# Editing a nanobody against copper resistance protein C

The target was copper resistance protein C from Thiothrix, possibly a single domain of it. The site was a set of strands and adjoining loops, with methionines beside polar and charged side chains.

Target: MKLMKILAATLLLVSSSVFAHTSLKSSVPANNAMLDKAPTELSLTFGAKVKLVGLTVVDSKGAKVALDFKAPKDMQTSFTQKLPMLKPEMYTVAWVMMGADMHKMSGKFGFMVHGPNGAMPQSHDAMPHPH

Starting nanobody: QVQLQESGGGLVQAGDSLRLSCAASGRISSNDIMGWFRQAPGKEREFVAASSTSTYYADSVKGRFTISRNNAKNTVYLQMNSLKPEDTAVYYCVAQGESSSGSSSGGNTEWYWGQGTQVTVSS

Folding the sequences together gives this model.
Amino acid sequence: MKLMKILAATLLLVSSSVFAHTSLKSSVPANNAMLDKAPTELSLTFGAKVKLVGLTVVDSKGAKVALDFKAPKDMQTSFTQKLPMLKPEMYTVAWVMMGADMHKMSGKFGFMVHGPNGAMPQSHDAMPHPH
Amino acid sequence: QVQLQESGGGLVQAGDSLRLSCAASGRISSNDIMGWFRQAPGKEREFVAASSTSTYYADSVKGRFTISRNNAKNTVYLQMNSLKPEDTAVYYCVAQGESSSGSSSGGNTEWYWGQGTQVTVSS
């Protein structure tokens, strides 16, 4: 009798923690990715079917990357989003989802585009020659 | 929430060495990125070096600069050898750290910048 009551109380505490299970399971780019080429799209995979209701990308100074994000109508486990050309920078992706239980959850992940070799589009013209 | 403080910049001659340090307050794991960018006058900010479980360098500094890290002290270092006038810039520490907004999603996700430290290399 007492063991069942203790087990039930323990289960309730664990159940409170379990409400965070429908979080982002993986992404491309992955969190902490360091990329030499800018990605052309994002991929997000959740642990269950969710309604993806918000998606934003910002650089390290908070400037928003223009996305043509339209929230999908159906609940899905995986989502893709096209990206515009990303310059060498650090980026944060913020997402908002709604689970089957009608709760909203949000999260973020980050990646770096370090670009080719010092990120100068015009190679060799950074220093004028004294001629 | 993370705060970064650079130190070790200065005025040196071409061929000299400098060592930059950046101490972070707040939680940063060994898998999170810490690194260095630089910005010369009139130029866009450019990547120099970064460290997580691996290290990465811009081609312009490879072989001359070494990034290293003390995870117990949340500190990243940039050893800069064989300095050239074109290395003259403000050097910024960057780190990936926890958001102050308290997101429940995994991992550190915010980017933090230091104030920058000036490195000037005279010919």
């Amino acid at each position: 009798m007492k063991l069942m009551k203790i087990l039930a109380a323990t289960l309730l505490l664990v159940s409170s923690s379990v409400f965070a299970h429908t979080s982002l399971k993986s992404s491309v780019p992955a969190n902490n990715a360091m990329l030499d080429k800018a990605p052309t799209e994002l991929s997000l995979t959740f642990g269950a079917k969710v309604k993806l209701v918000g998606l934003t990308v910002v650089d390290s100074k908070g400037a928003k990357v223009a996305l043509d994000f339209k929230a999908p109508k159906d609940m899905q486990t995986s989502f893709t989003q096209k990206l515009p050309m990303l310059k060498p920078e650090m980026y944060t992706v913020a997402w908002v989802m709604m689970g089957a239980d009608m709760h909203k959850m949000s999260g973020k992940f980050g990646f770096m585009v370090h670009g080719p070799n010092g990120a100068m589009p015009q190679s060799h013209d950074a220093m004028p020659h004294p001629h | 929430q993370v705060q970064l403080q650079e130190s070790g910049g200065g005025l040196v001659q071409a061929g000299d060495s400098l060592r930059l340090s950046c101490a972070a307050s707040g939680r940063i794991s060994s898998n999170d990125i810490m690194g260095w960018f630089r910005q010369a006058p009139g130029k866009e900010r450019e990547f120099v070096a970064a460290s997580s479980t691996s290290t990465y360098y811009a081609d312009s500094v490879k072989g001359r600069f070494t990034i290293s890290r003390n995870n117990a002290k949340n500190t990243v270092y940039l050893q800069m050898n064989s300095l050239k006038p074109e290395d003259t810039a403000v050097y910024y520490c960057v780190a990936q750290g926890e958001s102050s907004s308290g997101s429940s999603s995994g991992g550190n996700t915010e980017w933090y910048w230091g104030q920058g430290t000036q490195v000037t290399v005279s010919s």

All structures and outcomes here were computed, and none came from an assay. Residues are numbered sequentially along each chain, not by an antibody scheme.

At the start, binder F37, F47, Y56 and W111 covered target M34, M90 and M112. In the binder's CDR3, Q96 hydrogen-bonded to target N31 and N32, and E110 formed a salt bridge with target K108.

## The target's asparagines and methionines

Our model estimated that S52->M/Q96->K diminished binding. Binder S52, in CDR2, had only grazed target M34, while Q96 had engaged the asparagines. The variant could not be placed reliably. Lysine cannot accept hydrogen bonds as glutamine does, and methionine needs more room than serine, so either edit may have hurt.

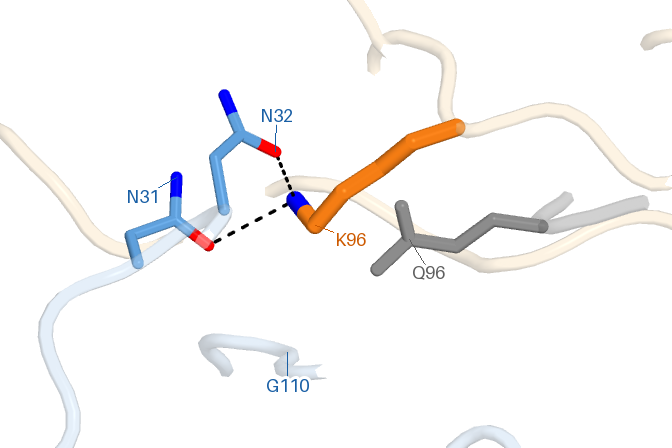
Binder Q96->K beside target N31, N32 and G110, with the old side chain gray, the new one orange and target residues blue. Throughout, dashed lines are the polar contacts of just the one model drawn; some don't hold up in repeat predictions, and the text doesn't count them.

The Y56->F/W111->F variant's predicted affinity increased, making it the best design so far. Without its hydroxyl, CDR2 residue 56 kept target M34 and also reached H114. In CDR3, the smaller F111 lay against target M90 and G110, giving up tryptophan's wider packing and its bond to the target Y91 backbone. As the pose shifted, binder Q96 traded its bond to target N32 for one to the G110 backbone, binder S101 bonded to target K108, and binder S103 paired backbones with target S106. This rearrangement may explain the gain, though neither edit was isolated.

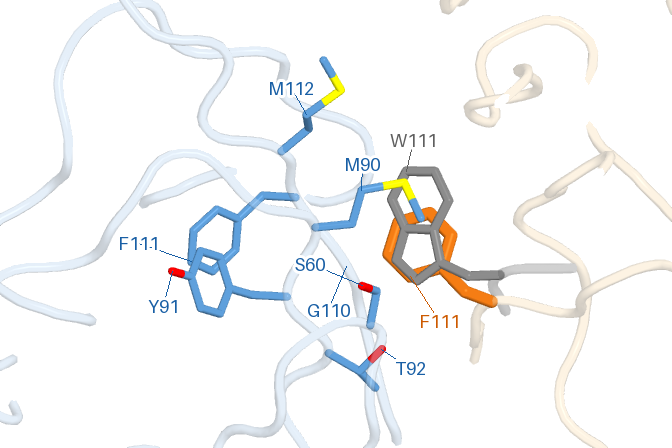
Binder W111->F among target S60, M90, Y91, G110 and M112.

After S54->W/Q96->A, predicted affinity was far lower, with no dependable pose. Alanine could not make Q96's hydrogen bonds to target N31 and G110, a plausible cause. The bulky tryptophan, replacing a CDR2 serine that brushed target M34, may also have contributed.

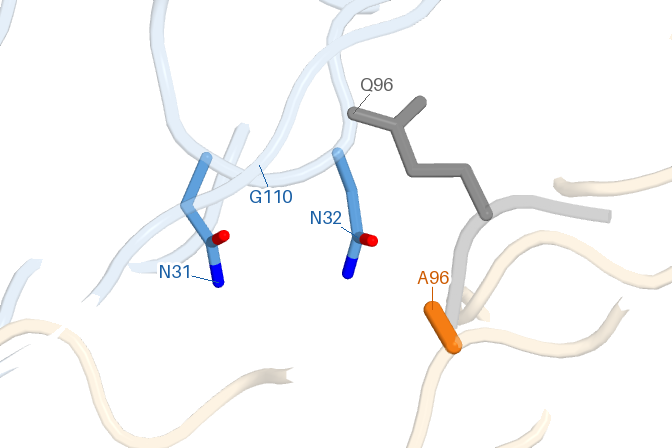
Binder Q96->A near target N31, N32 and G110.

## CDR3 along the target's strands

Our model estimated that G106->L/T109->Q weakened binding. Leucine rested against target S23, which glycine had hardly reached. Glutamine kept the backbone pairing with target K108 but replaced threonine's hydrogen bond to target N31 with simple packing. In the shifted pose, a bond to the target K108 backbone also passed from binder N108 to G107. The added packing apparently did not compensate.

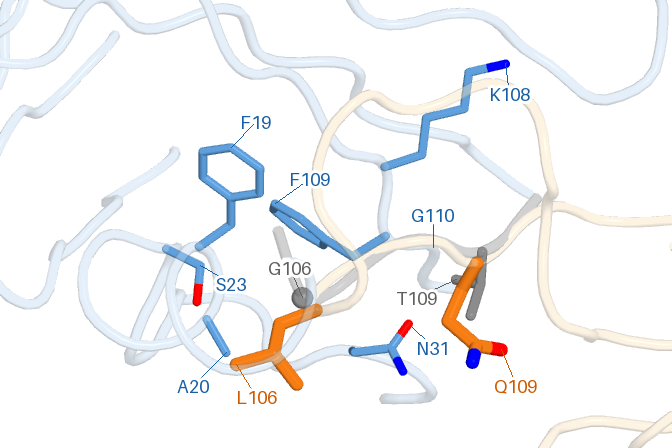
Binder T109->Q and G106->L with target S23, N31 and K108.

The E110->G variant's computed affinity decreased. Glycine lost the salt bridge and packing with target K108 and only skimmed target T92. The pose moved, and binder S101 and S103 lost their bonds to target K108 and S106. This lone edit suggested that the glutamate both matched the lysine's charge and steadied the loop.

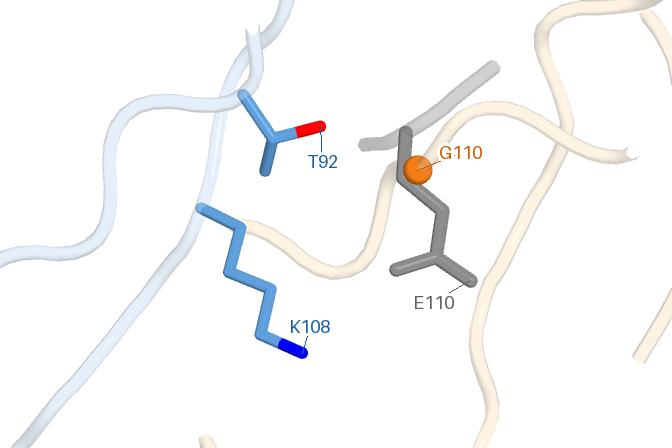
Binder E110->G beside target T92 and K108.

After E98->D/F111->W, modelled affinity was lower. Neither acid at CDR3 position 98 made lasting target contact. The restored tryptophan hydrogen-bonded to target T92 and the Y91 backbone, but the pose shifted and the bonds from binder S101 and S103 disappeared. The larger ring may have gained local contacts at the expense of the rest of CDR3.

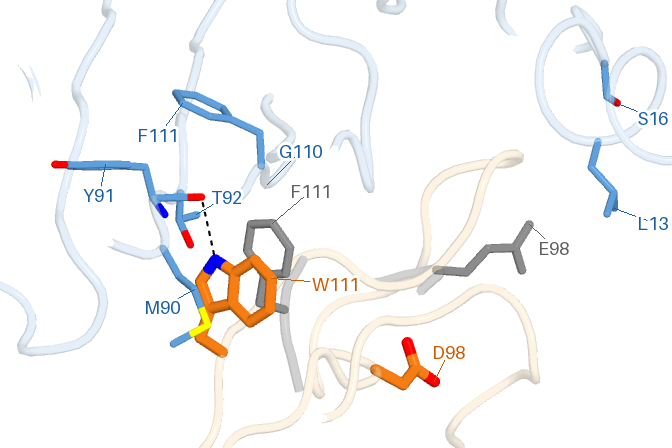
Binder F111->W and E98->D with target M90, Y91, T92 and F111.

Our model estimated that Q96->T/N108->Q sharply diminished binding. No trustworthy pose emerged. Threonine was probably too short to bridge target N31 and G110 as Q96 had. Binder N108 had lain against target G107 and bonded to the K108 backbone, a fit that a longer amide might disturb.

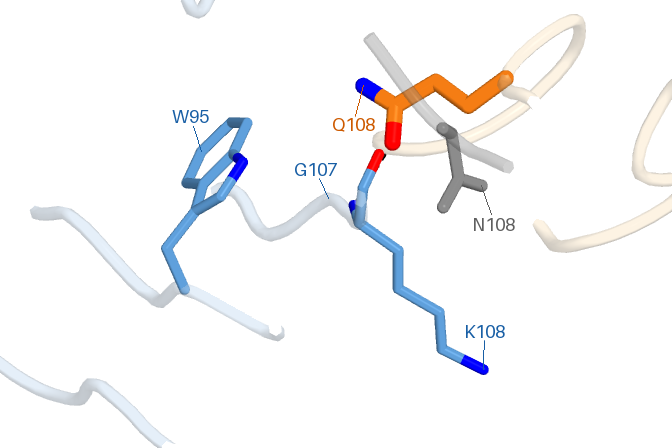
Binder N108->Q near target W95, G107 and K108.

The R27->V/N108->Q variant's predicted affinity fell. CDR1 position 27 had no stable target contact before or after. Binder Q108 bonded to the backbone of target S106 instead of K108, while binder S101 and S103 lost their bonds. The extra methylene may have let glutamine compete with S103 for the strand.

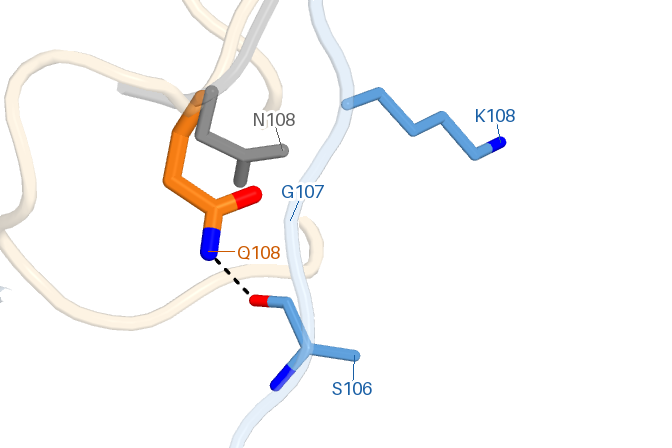
Binder N108->Q alongside target S106, G107 and K108.

## The rim and centre of the site

After D59->P/S105->T, predicted affinity was about the same, and the edits were not kept. In CDR2, proline exchanged aspartate's packing against target N117 for faint contact with P121 and Q122. CDR3 residue 105 stayed loosely near target S23 and M105. The shifted pose added a salt bridge from binder E44 to target K61, without evident net benefit.

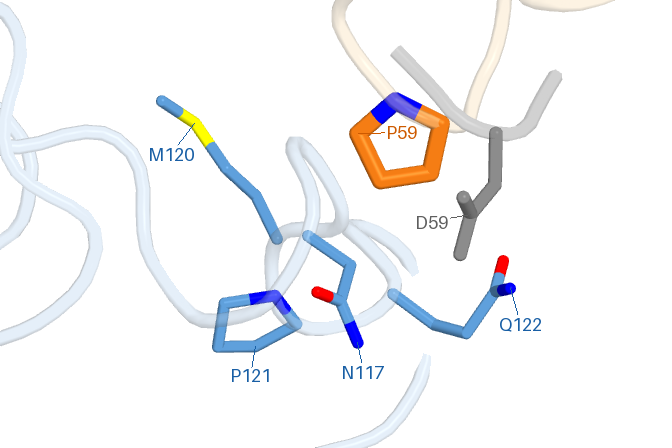
Binder D59->P with target N117, P121 and Q122.

Our model estimated that S29->V/Q96->T reduced binding. The variant had no reliable placement. Since S29 in CDR1 had made no steady target contact, the likelier cause was losing Q96's reach to target N31 and G110, consistent with the earlier replacements there.

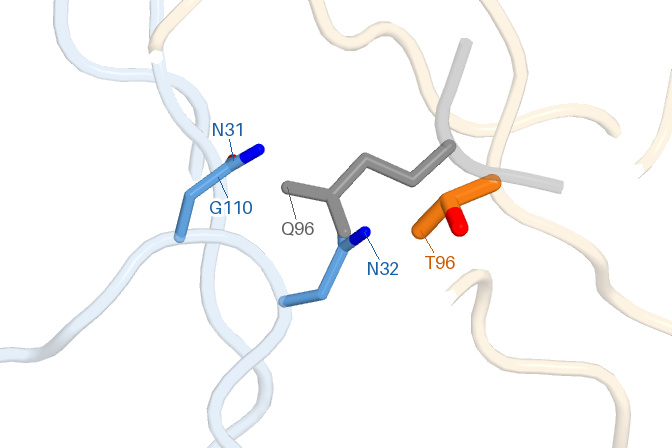
Binder Q96->T beside target N31, N32 and G110.

The D59->L/F111->I variant's computed affinity dropped steeply, and its pose was uncertain. Binder D59 had touched target N117, and binder F111 had covered target M90 and G110. A branched isoleucine may fit poorly where a flat ring lay over glycine. Position 59 had tolerated proline, although that did not clear leucine of blame.

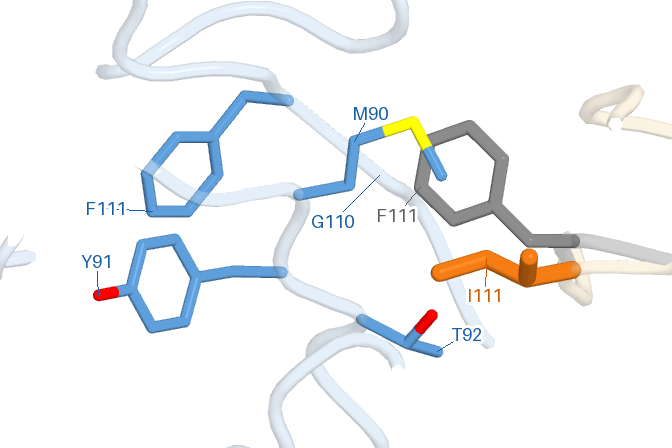
Binder F111->I, overlaid on the earlier design's pose, with target M90, Y91, T92 and G110.

## CDR2 and the middle of CDR3

After S52->G, predicted affinity was higher, and this variant became the best design so far. Serine had by now been packing against target M34, whereas glycine scarcely met it. The pose shifted, but no new contact explained the gain. Extra room or backbone freedom may have helped CDR2 settle.

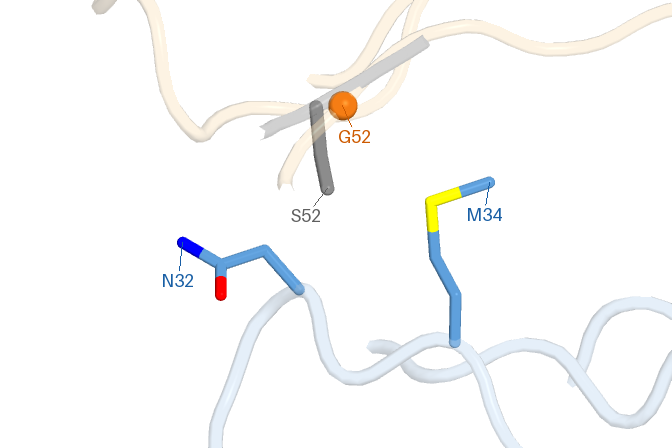
Binder S52->G near target N32 and M34.

Our model estimated that S51->P/S103->M greatly diminished binding. The complex could not be modelled with confidence. Binder S51 had only brushed target M34, but proline could have distorted CDR2. Methionine put bulk in place of a small hydroxyl where binder S103 had bonded to the target S106 backbone, so both edits were suspect.

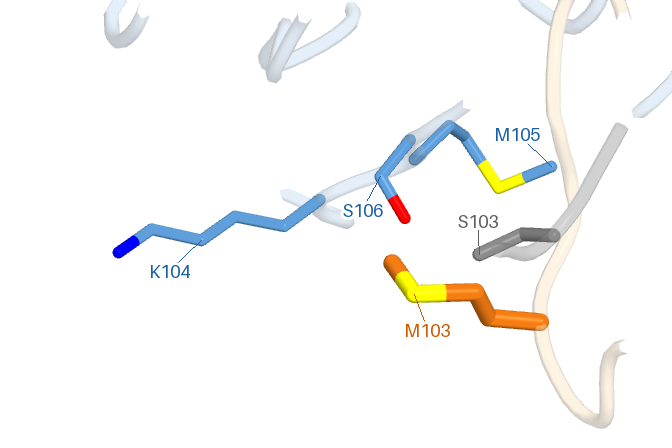
Binder S103->M, overlaid on the earlier design's pose, with target K104, M105 and S106.

The G52->M/S101->D variant's predicted affinity decreased greatly, again without a dependable pose. Methionine may have crowded target M34, in keeping with the other variants at binder position 52. Aspartate might have seemed suited to target K108, which S101 had hydrogen-bonded, but its own effect could not be separated.

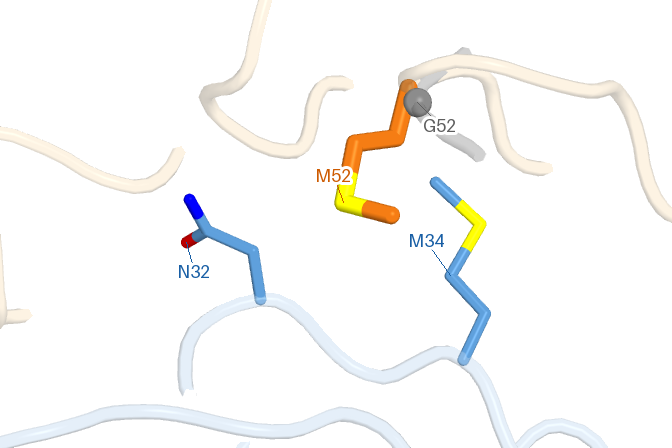
Binder G52->M beside target N32 and M34.

After S54->R/G106->V, modelled affinity was far higher, and both edits were kept. Where serine had grazed target M34, arginine packed against it, bonded to its backbone and formed a salt bridge with target D36. Binder F56 gained packing with target L35 and M112, and the binder Y57 backbone bonded to target H114. Valine made only faint contact with target S23 and L24, where glycine had made nothing steady. Arginine's length and charge seemed the likelier cause, though it was not tested alone.

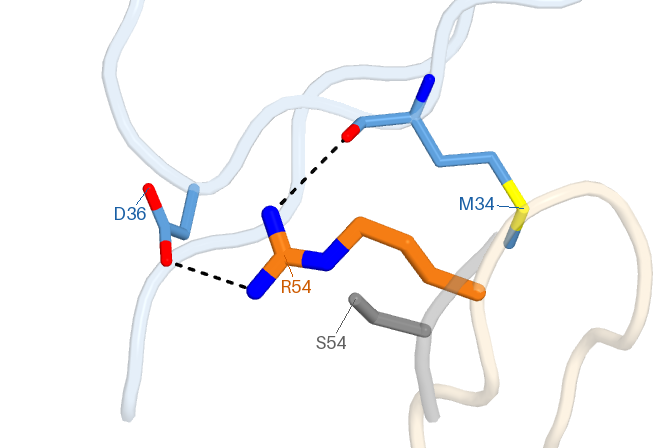
Binder S54->R with target M34 and D36.

## The whole interface

The best design overall carried S52->G/S54->R/Y56->F/G106->V/W111->F. It was predicted to bind far better than the start, with a confidently modelled interface.

Final nanobody: QVQLQESGGGLVQAGDSLRLSCAASGRISSNDIMGWFRQAPGKEREFVAASGTRTFYADSVKGRFTISRNNAKNTVYLQMNSLKPEDTAVYYCVAQGESSSGSSSVGNTEFYWGQGTQVTVSS

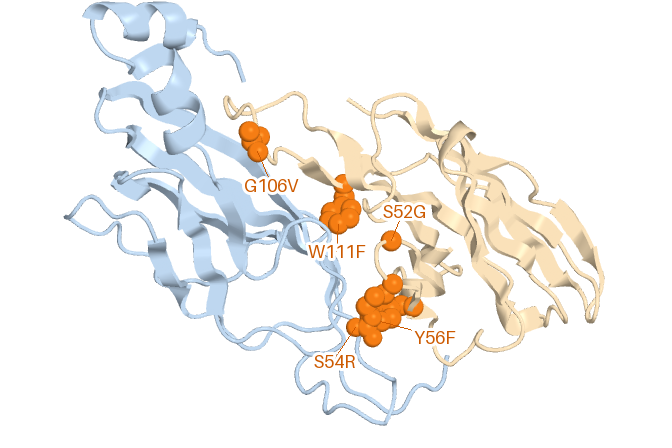
The final complex, with the target pale blue, the binder pale orange and side chains that differ from the start as orange spheres.

The predictions favored aromatic cover for target M34, M90 and M112, supplied by binder F37, F47, F56, F111 and W113. Around it they favored complementary charges, with binder R54 facing target D36 and binder E110 facing target K108. In CDR3, they favored a long neutral amide at 96 to reach target N31 and G110, and small polar residues at 101, 103, 108 and 109 to bond along the target strand from S106 to K108. Glycine suited binder position 52.

The predictions argued against removing binder E110. Less certainly, because those edits came in pairs, they argued against replacing Q96, adding bulk at 52 or 103, lengthening N108, or exchanging binder F111 for a larger ring or a branched side chain. New local contacts were not favored when they came at the cost of CDR3's hydrogen bonds along the strand.